Fitting a nanobody to a bacterial RNA-binding protein

How does a binder grip a surface made largely of small, nonpolar side chains? This site on a bacterial RNA-binding protein offers a stretch of helix rich in alanine, with leucine, valine and phenylalanine nearby. Among them lie glutamates and other polar groups, so a binder has to cover the greasy parts while leaving the polar ones either a partner or access to water.

The target sequence is: MTTTFAVRGDYIQLDQLLKAANLVSSGGEAHAAVEAGLVKVDGRPESRKRAKLRVGQKVHFNGEDVLLVAEG

The starting binder is a 120-residue nanobody: DVQLVESGGGLVQPGGSLRLSCAASGFDLNNYVFGWFRQAPGKEREFIGSIIASDGIAFYAVSEKGRFTISRDNSKNTLYLQMNSLRPEDTAVYYCAAIEAGSSLDYRYWGQGTLVTVSS

Backbone model:
Amino acid sequence: MTTTFAVRGDYIQLDQLLKAANLVSSGGEAHAAVEAGLVKVDGRPESRKRAKLRVGQKVHFNGEDVLLVAEG
Amino acid sequence: DVQLVESGGGLVQPGGSLRLSCAASGFDLNNYVFGWFRQAPGKEREFIGSIIASDGIAFYAVSEKGRFTISRDNSKNTLYLQMNSLRPEDTAVYYCAAIEAGSSLDYRYWGQGTLVTVSS
């Protein structure tokens, strides 16, 4: 299942995205997921919990794909 | 030598509940993330959710929110999948799987599966 998330401005941090897309309940959960190796960005595991993500990137976590799109 | 063995499958009526177990022989649970998957006849394997065994934090596929709960009991080296409000569409073989925490690899260890049938 792929959903979209509109990025306001230049980027969104990975932990902020996981919270804003309702994939986790807290920043602590976001950090635990990233540190455990459960999050992929553009098909590759991402270990940086505050990685900057931009329009066109795809995040995979928890059986869900989120495509970052431009606002508007 | 590590092994995952699912159990607890069977026939259940729609609206019913079932708890599956995954015995994790040879694992130090604190080093692994465990996942639950299912595969219905003629369909691709589907992710249900995962649990970081060291702290018990679980994550669920969006489609399964609210009906399924993943837990573990480190003293019994066992993972659980509690399934409530079961529907015929939940009929599938259910698998547990494991991957080393922090690994960049996909799930490496898989059980043989346990069949759940939801039917009147």
């Amino acid at each position: 299942m792929t959903t979209t998330f509109a990025v306001r401005g230049d980027y969104i941090q990975l932990d902020q995205l996981l919270k804003a897309a309702n994939l986790v309940s807290s920043g602590g959960e976001a950090h635990a997921a990233v540190e455990a190796g459960l999050v992929k960005v553009d098909g590759r595991p991402e270990s940086r919990k505050r990685a900057k993500l931009r329009v066109g990137q795809k995040v995979h976590f928890n059986g869900e794909d989120v495509l970052l799109v431009a606002e508007g | 030598d590590v092994q995952l063995v699912e159990s607890g499958g069977g026939l259940v009526q729609p609206g019913g509940s079932l708890r599956l177990s995954c015995a994790a022989s040879g694992f130090d649970l604190n080093n692994y993330v465990f996942g639950w998957f299912r595969q219905a006849p003629g369909k691709e394997r589907e992710f249900i959710g995962s649990i970081i065994a060291s702290d018990g934090i679980a994550f669920y596929a969006v489609s399964e929110k609210g009906r399924f709960t993943i837990s573990r009991d480190n003293s019994k080296n066992t993972l659980y999948l509690q399934m409530n409000s079961l529907r015929p569409e939940d009929t599938a073989v259910y698998y547990c799987a494991a991957i080393e925490a922090g690994s960049s690899l996909d799930y490496r260890y898989w059980g043989q599966g346990t069949l759940v049938t939801v039917s009147s």

All structures and binding verdicts here are computed predictions, not measurements. Numbering runs sequentially along each chain and follows no antibody scheme.

At the start, the nanobody uses all three of its binding loops, the CDRs. V33 in CDR1 rests against target L38. In CDR2, I52 covers target A32, A36 and L38, while F59 lies against target V24, A33, L38 and F61. G102 in CDR3 shares a backbone-to-backbone hydrogen bond with target A36. From the framework, F47 and the backbone of Y60 engage target N62, and V62 meets target E64. Each variant is built on the best design so far, the template, and compared with it.

What is the verdict on S104A? Detrimental, the prediction says. The serine, in CDR3, only grazes target P45, yet with alanine there the model cannot place the nanobody with confidence. The lost hydroxyl may help shape the loop, but so faint a contact does not explain the result.

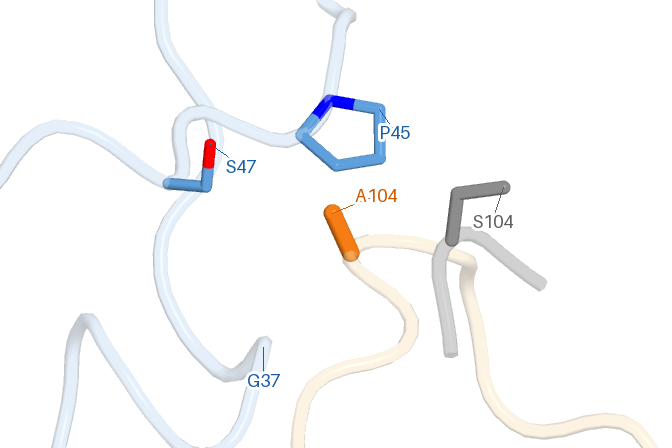
S104A near target G37, P45 and S47, with the old side chain in gray, the new one in orange and target residues in blue. Here and below, any dashes link polar atoms that lie close in one sampled model; the text follows the consensus of the predictions, so the two can differ.

Up, down or flat: where does G102E send predicted binding? Down. The glycine bonds to the backbone of target A36, whereas the glutamate variant has no reliable bound arrangement. Glycine permits close approaches and unusual backbone angles, and a long, charged side chain plausibly interferes with either.

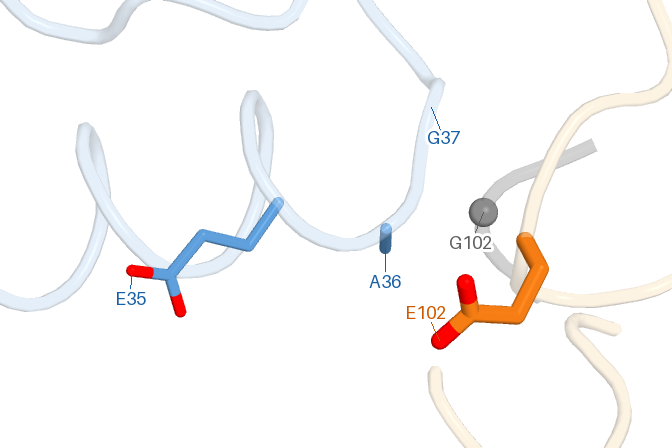
G102E laid onto the template's pose, with target E35, A36 and G37.

Is the S50N variant a stronger binder? Yes, it is predicted to be stronger. The CDR2 serine makes only glancing contact with target L38, while asparagine forms a hydrogen bond to target N62. Binder Y60 loses its backbone bond to that same residue, so the longer amide side chain appears to make a worthwhile trade. S50N joins the template.

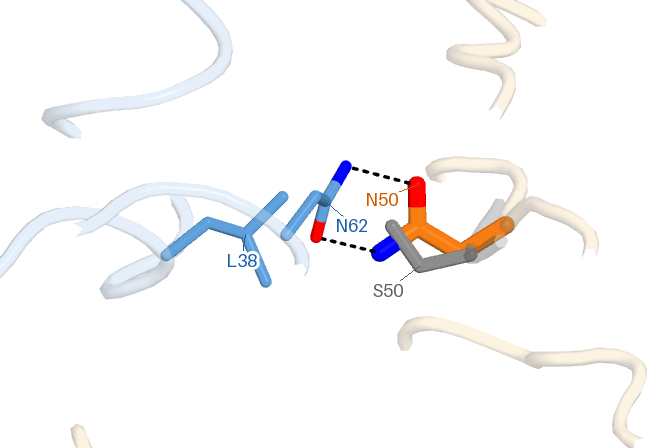
S50N with target L38 and N62.

Does A101Y do anything to binding at all? Yes, it strengthens it in the model. Alanine at this CDR3 position scarcely reaches target A36, but tyrosine lies against both E35 and A36. A broad ring can cover a helix surface that a methyl group leaves open, which probably outweighs binder I52 losing its packing against target L38. Y101 is carried forward.

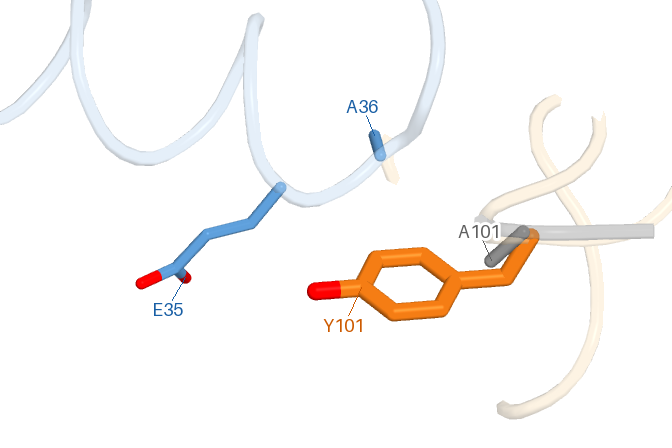
A101Y with target E35 and A36.

How is binding affected by Y101R, G102I and S103H together? Negatively, and by a large predicted margin. In CDR3, R101 still rests on target A36 and bonds to the backbone of E35. However, I102 loses glycine's backbone bond to A36, and H103 gives up serine's faint contact with target A36 and G37. New packing between binder L105 and target P45 does not compensate. Losing the glycine is a reasonable suspect given G102E, but these substitutions cannot be judged separately.

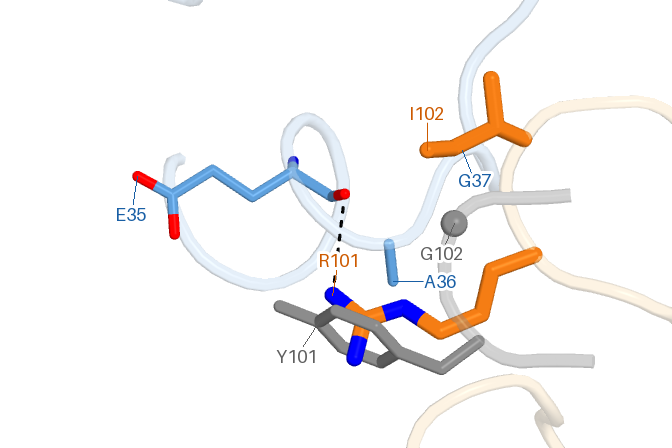
Y101R and G102I with target E35, A36 and G37.

Is S104G a gain or a loss for binding? Seemingly a loss, as computed. In the current template, S104 sits against target P45, and glycine exchanges that for a mere brush with target G37. Removing the side chain may cost packing or loosen CDR3 in this setting. The template stays as it is.

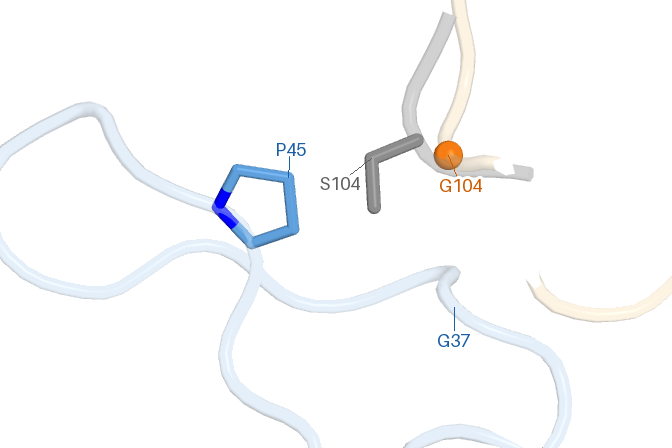
S104G with target G37 and P45.

What is the verdict on I99Q? Neutral, by prediction. The CDR3 isoleucine has no lasting contact with the target, and glutamine only just reaches target L38. Neither seems to contribute much directly, and the variant is set aside.

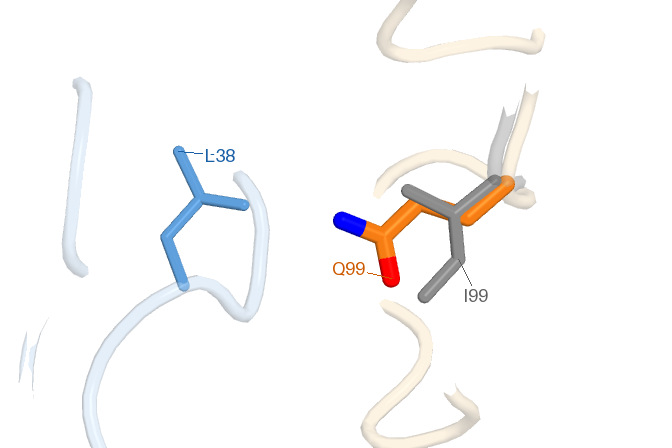
I99Q with target L38.

Does S103T move binding up, move it down or leave it flat? Flat, in the model. Serine skims target A36 and G37, and threonine skims only A36. Farther along CDR3, S104 gains packing against target G37 and a hydrogen bond to its backbone, and D106 forms a salt bridge with target K40. These additions bring no clear benefit, perhaps because polar groups must give up water to pair with each other. The template keeps its serine.

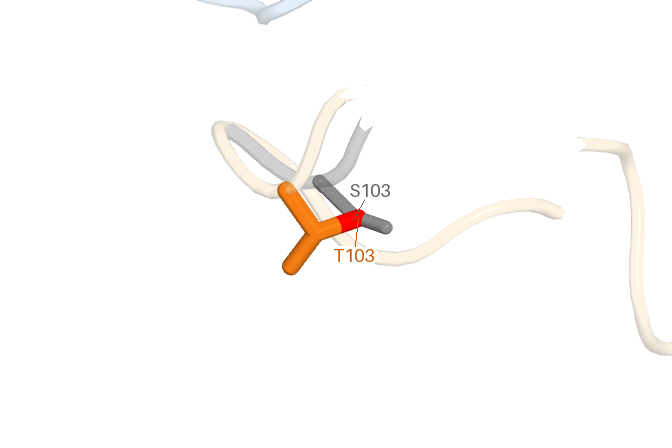
S103T, with no target residue close enough to be drawn.

Do N50S, Y101S and G102R together make a stronger binder? No, the variant is predicted to be far weaker. In the template, these positions supply the hydrogen bond to target N62, the ring against target E35 and A36, and the backbone bond to A36. With all of them changed, no trustworthy pose emerges. That agrees with the earlier single substitutions, though the blame cannot be divided.

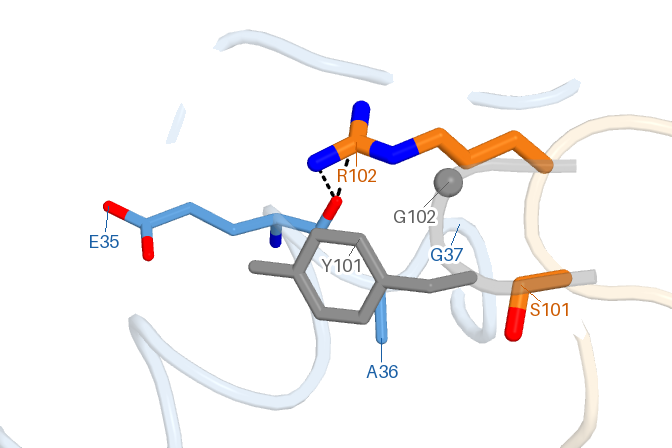
G102R and Y101S with target E35, A36 and G37.

Does F59L make any difference? Yes, it greatly weakens predicted binding. In the template, this CDR2 phenylalanine spans target V24, E29, A33, L38 and F61. Leucine keeps E29 and A33 but loses the hydrophobic cluster of V24, L38 and F61. Being nonpolar is apparently not enough here, and the reach and flat face of the ring seem to matter.

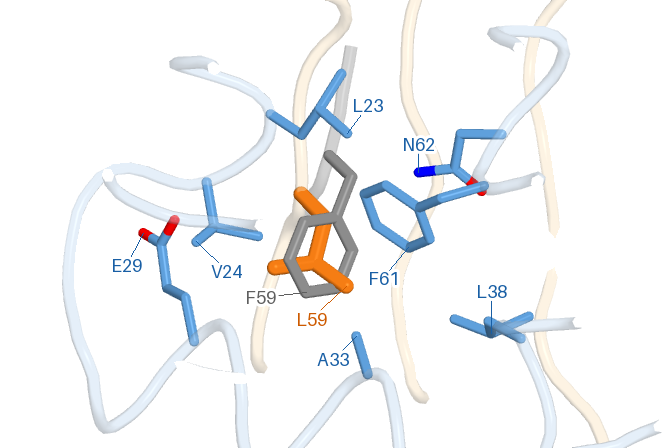
F59L with target L23, V24, E29, A33, L38, F61 and N62.

How is binding affected by D55Y? It isn't, really, according to the calculation. The CDR2 aspartate hardly meets target A32, whereas tyrosine settles against it and hydrogen-bonds to target E35. Binder Y101 also bonds to E35, and binder I52 regains target L38. The richer contacts do not explain the unchanged outcome, and the substitution is not kept.

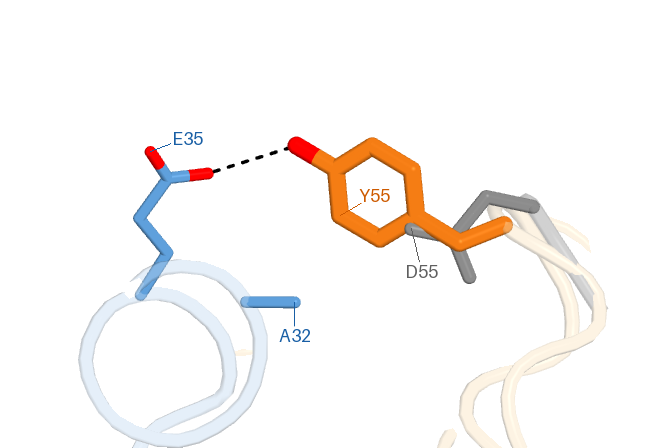
D55Y with target A32 and E35.

Would N50Y count as a gain or a loss? Seemingly a loss, and a large one in the prediction. Asparagine bonds to target N62, but with tyrosine the model finds no convincing way to seat the nanobody. Since both serine and asparagine fit at this position, the likely problem is too little room for a ring.

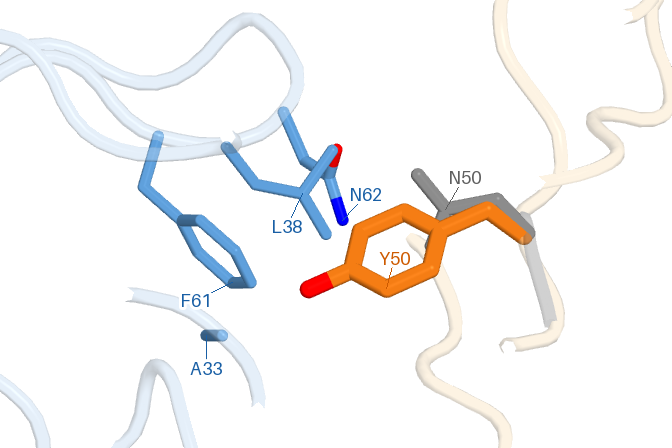
N50Y laid onto the template's pose, with target A33, L38, F61 and N62.

What is the verdict on combining D55V, I99Q and S104G? Beneficial, the model says. V55 gives up aspartate's slight touch on target A32, and Q99 edges up to target L38. G104 replaces serine's packing on target P45 with light contact across G37, K40 and P45, while binder I52 again rests on target L38.

These contacts do not readily explain the gain. Alone, I99Q is neutral and S104G is detrimental, and D55V has no separate test, so the benefit could come from the valine or from the combination. All three substitutions enter the template.

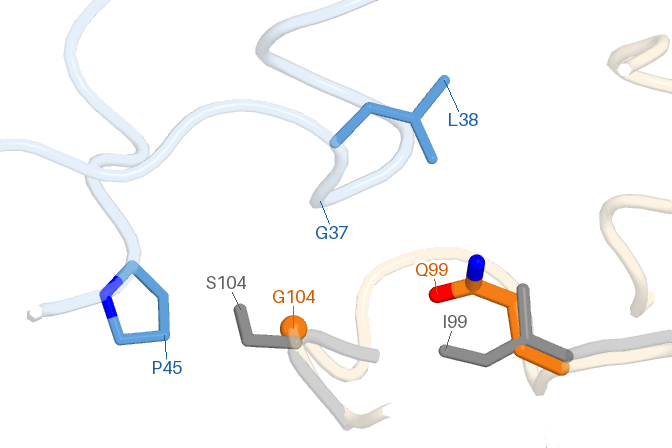
S104G and I99Q with target G37, L38 and P45.

Up, down or flat for N31K? Predicted binding is flat. Neither asparagine nor lysine at this CDR1 position holds a contact with the target, so the added positive charge presumably has no partner within reach. The template is unchanged.

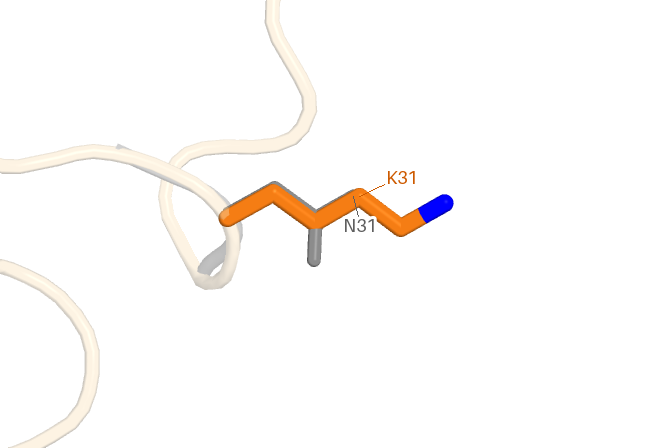
N31K, with no target residue near enough to be drawn.

Is the Y101N variant a stronger binder? No, it is expected to be weaker. Tyrosine's packing against target E35 and A36 shrinks to a marginal touch on A36, and a new contact between binder I57 and target E29 does not make up for it. Asparagine, like the original alanine, seems too small to cover this part of the helix.

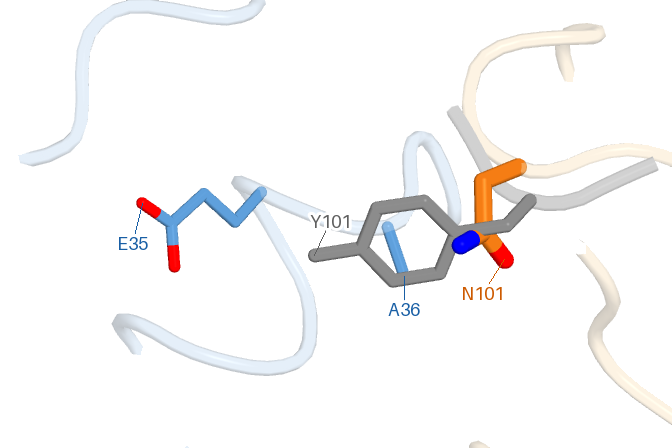
Y101N with target E35 and A36.

Does I52R do anything to binding? Yes, it sharply weakens it in the prediction. The CDR2 isoleucine sits on target A32, A36 and L38, and the arginine variant yields no dependable complex. Those nonpolar side chains offer nothing to balance a buried charge, and arginine's length may add crowding. The isoleucine stays.

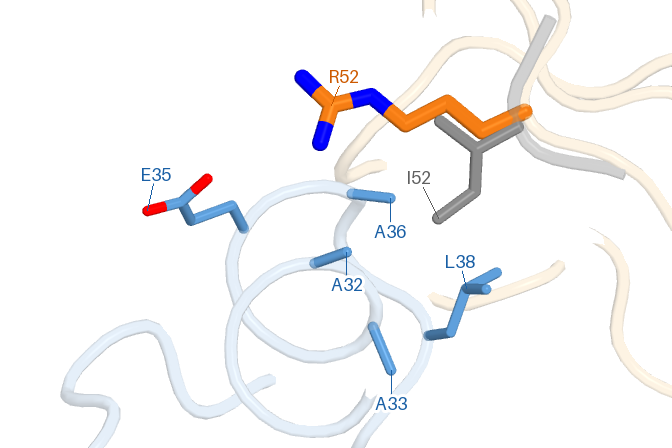
I52R laid onto the template's pose, with target A32, A33, E35, A36 and L38.

The best design overall carries S50N, D55V, I99Q, A101Y and S104G. Its interface is modelled with confidence, and it is predicted to bind far better than the starting nanobody.

Its sequence is: DVQLVESGGGLVQPGGSLRLSCAASGFDLNNYVFGWFRQAPGKEREFIGNIIASVGIAFYAVSEKGRFTISRDNSKNTLYLQMNSLRPEDTAVYYCAAQEYGSGLDYRYWGQGTLVTVSS

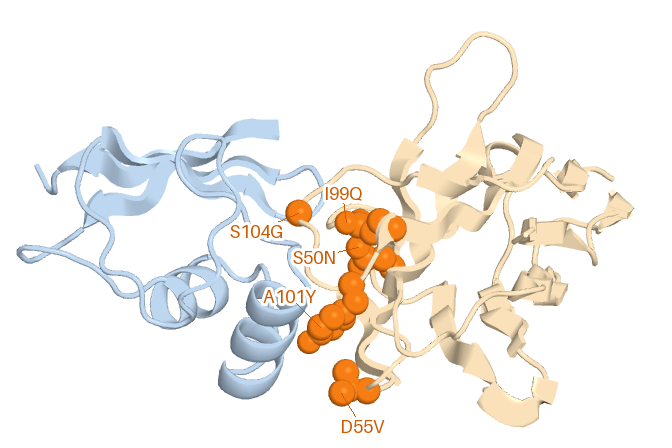
The whole final complex, with the target in pale blue, the binder in pale orange and the side chains that differ from the start as orange spheres.

So what does this target want from a binder? The predictions favor a nonpolar center around target L38 and the helix alanines, built from binder V33, an aliphatic side chain such as I52, and the aromatic ring of F59. They favor another broad ring, Y101, against target E35 and A36, with glycine next to it at 102 to make the backbone bond to A36. At binder position 50 they prefer a compact asparagine that bonds to target N62, while framework F47 and V62 rest against target N62 and E64.

The same predictions argue against a bulky ring at binder position 50, a long charged side chain at 52, smaller side chains at 59 or 101, and replacing G102. Positions 31, 55, 99 and 103 tolerate the single substitutions tried, while changes at 104 need judging in context. Extra hydrogen bonds and salt bridges at the edge of the site do not by themselves promise better predicted binding.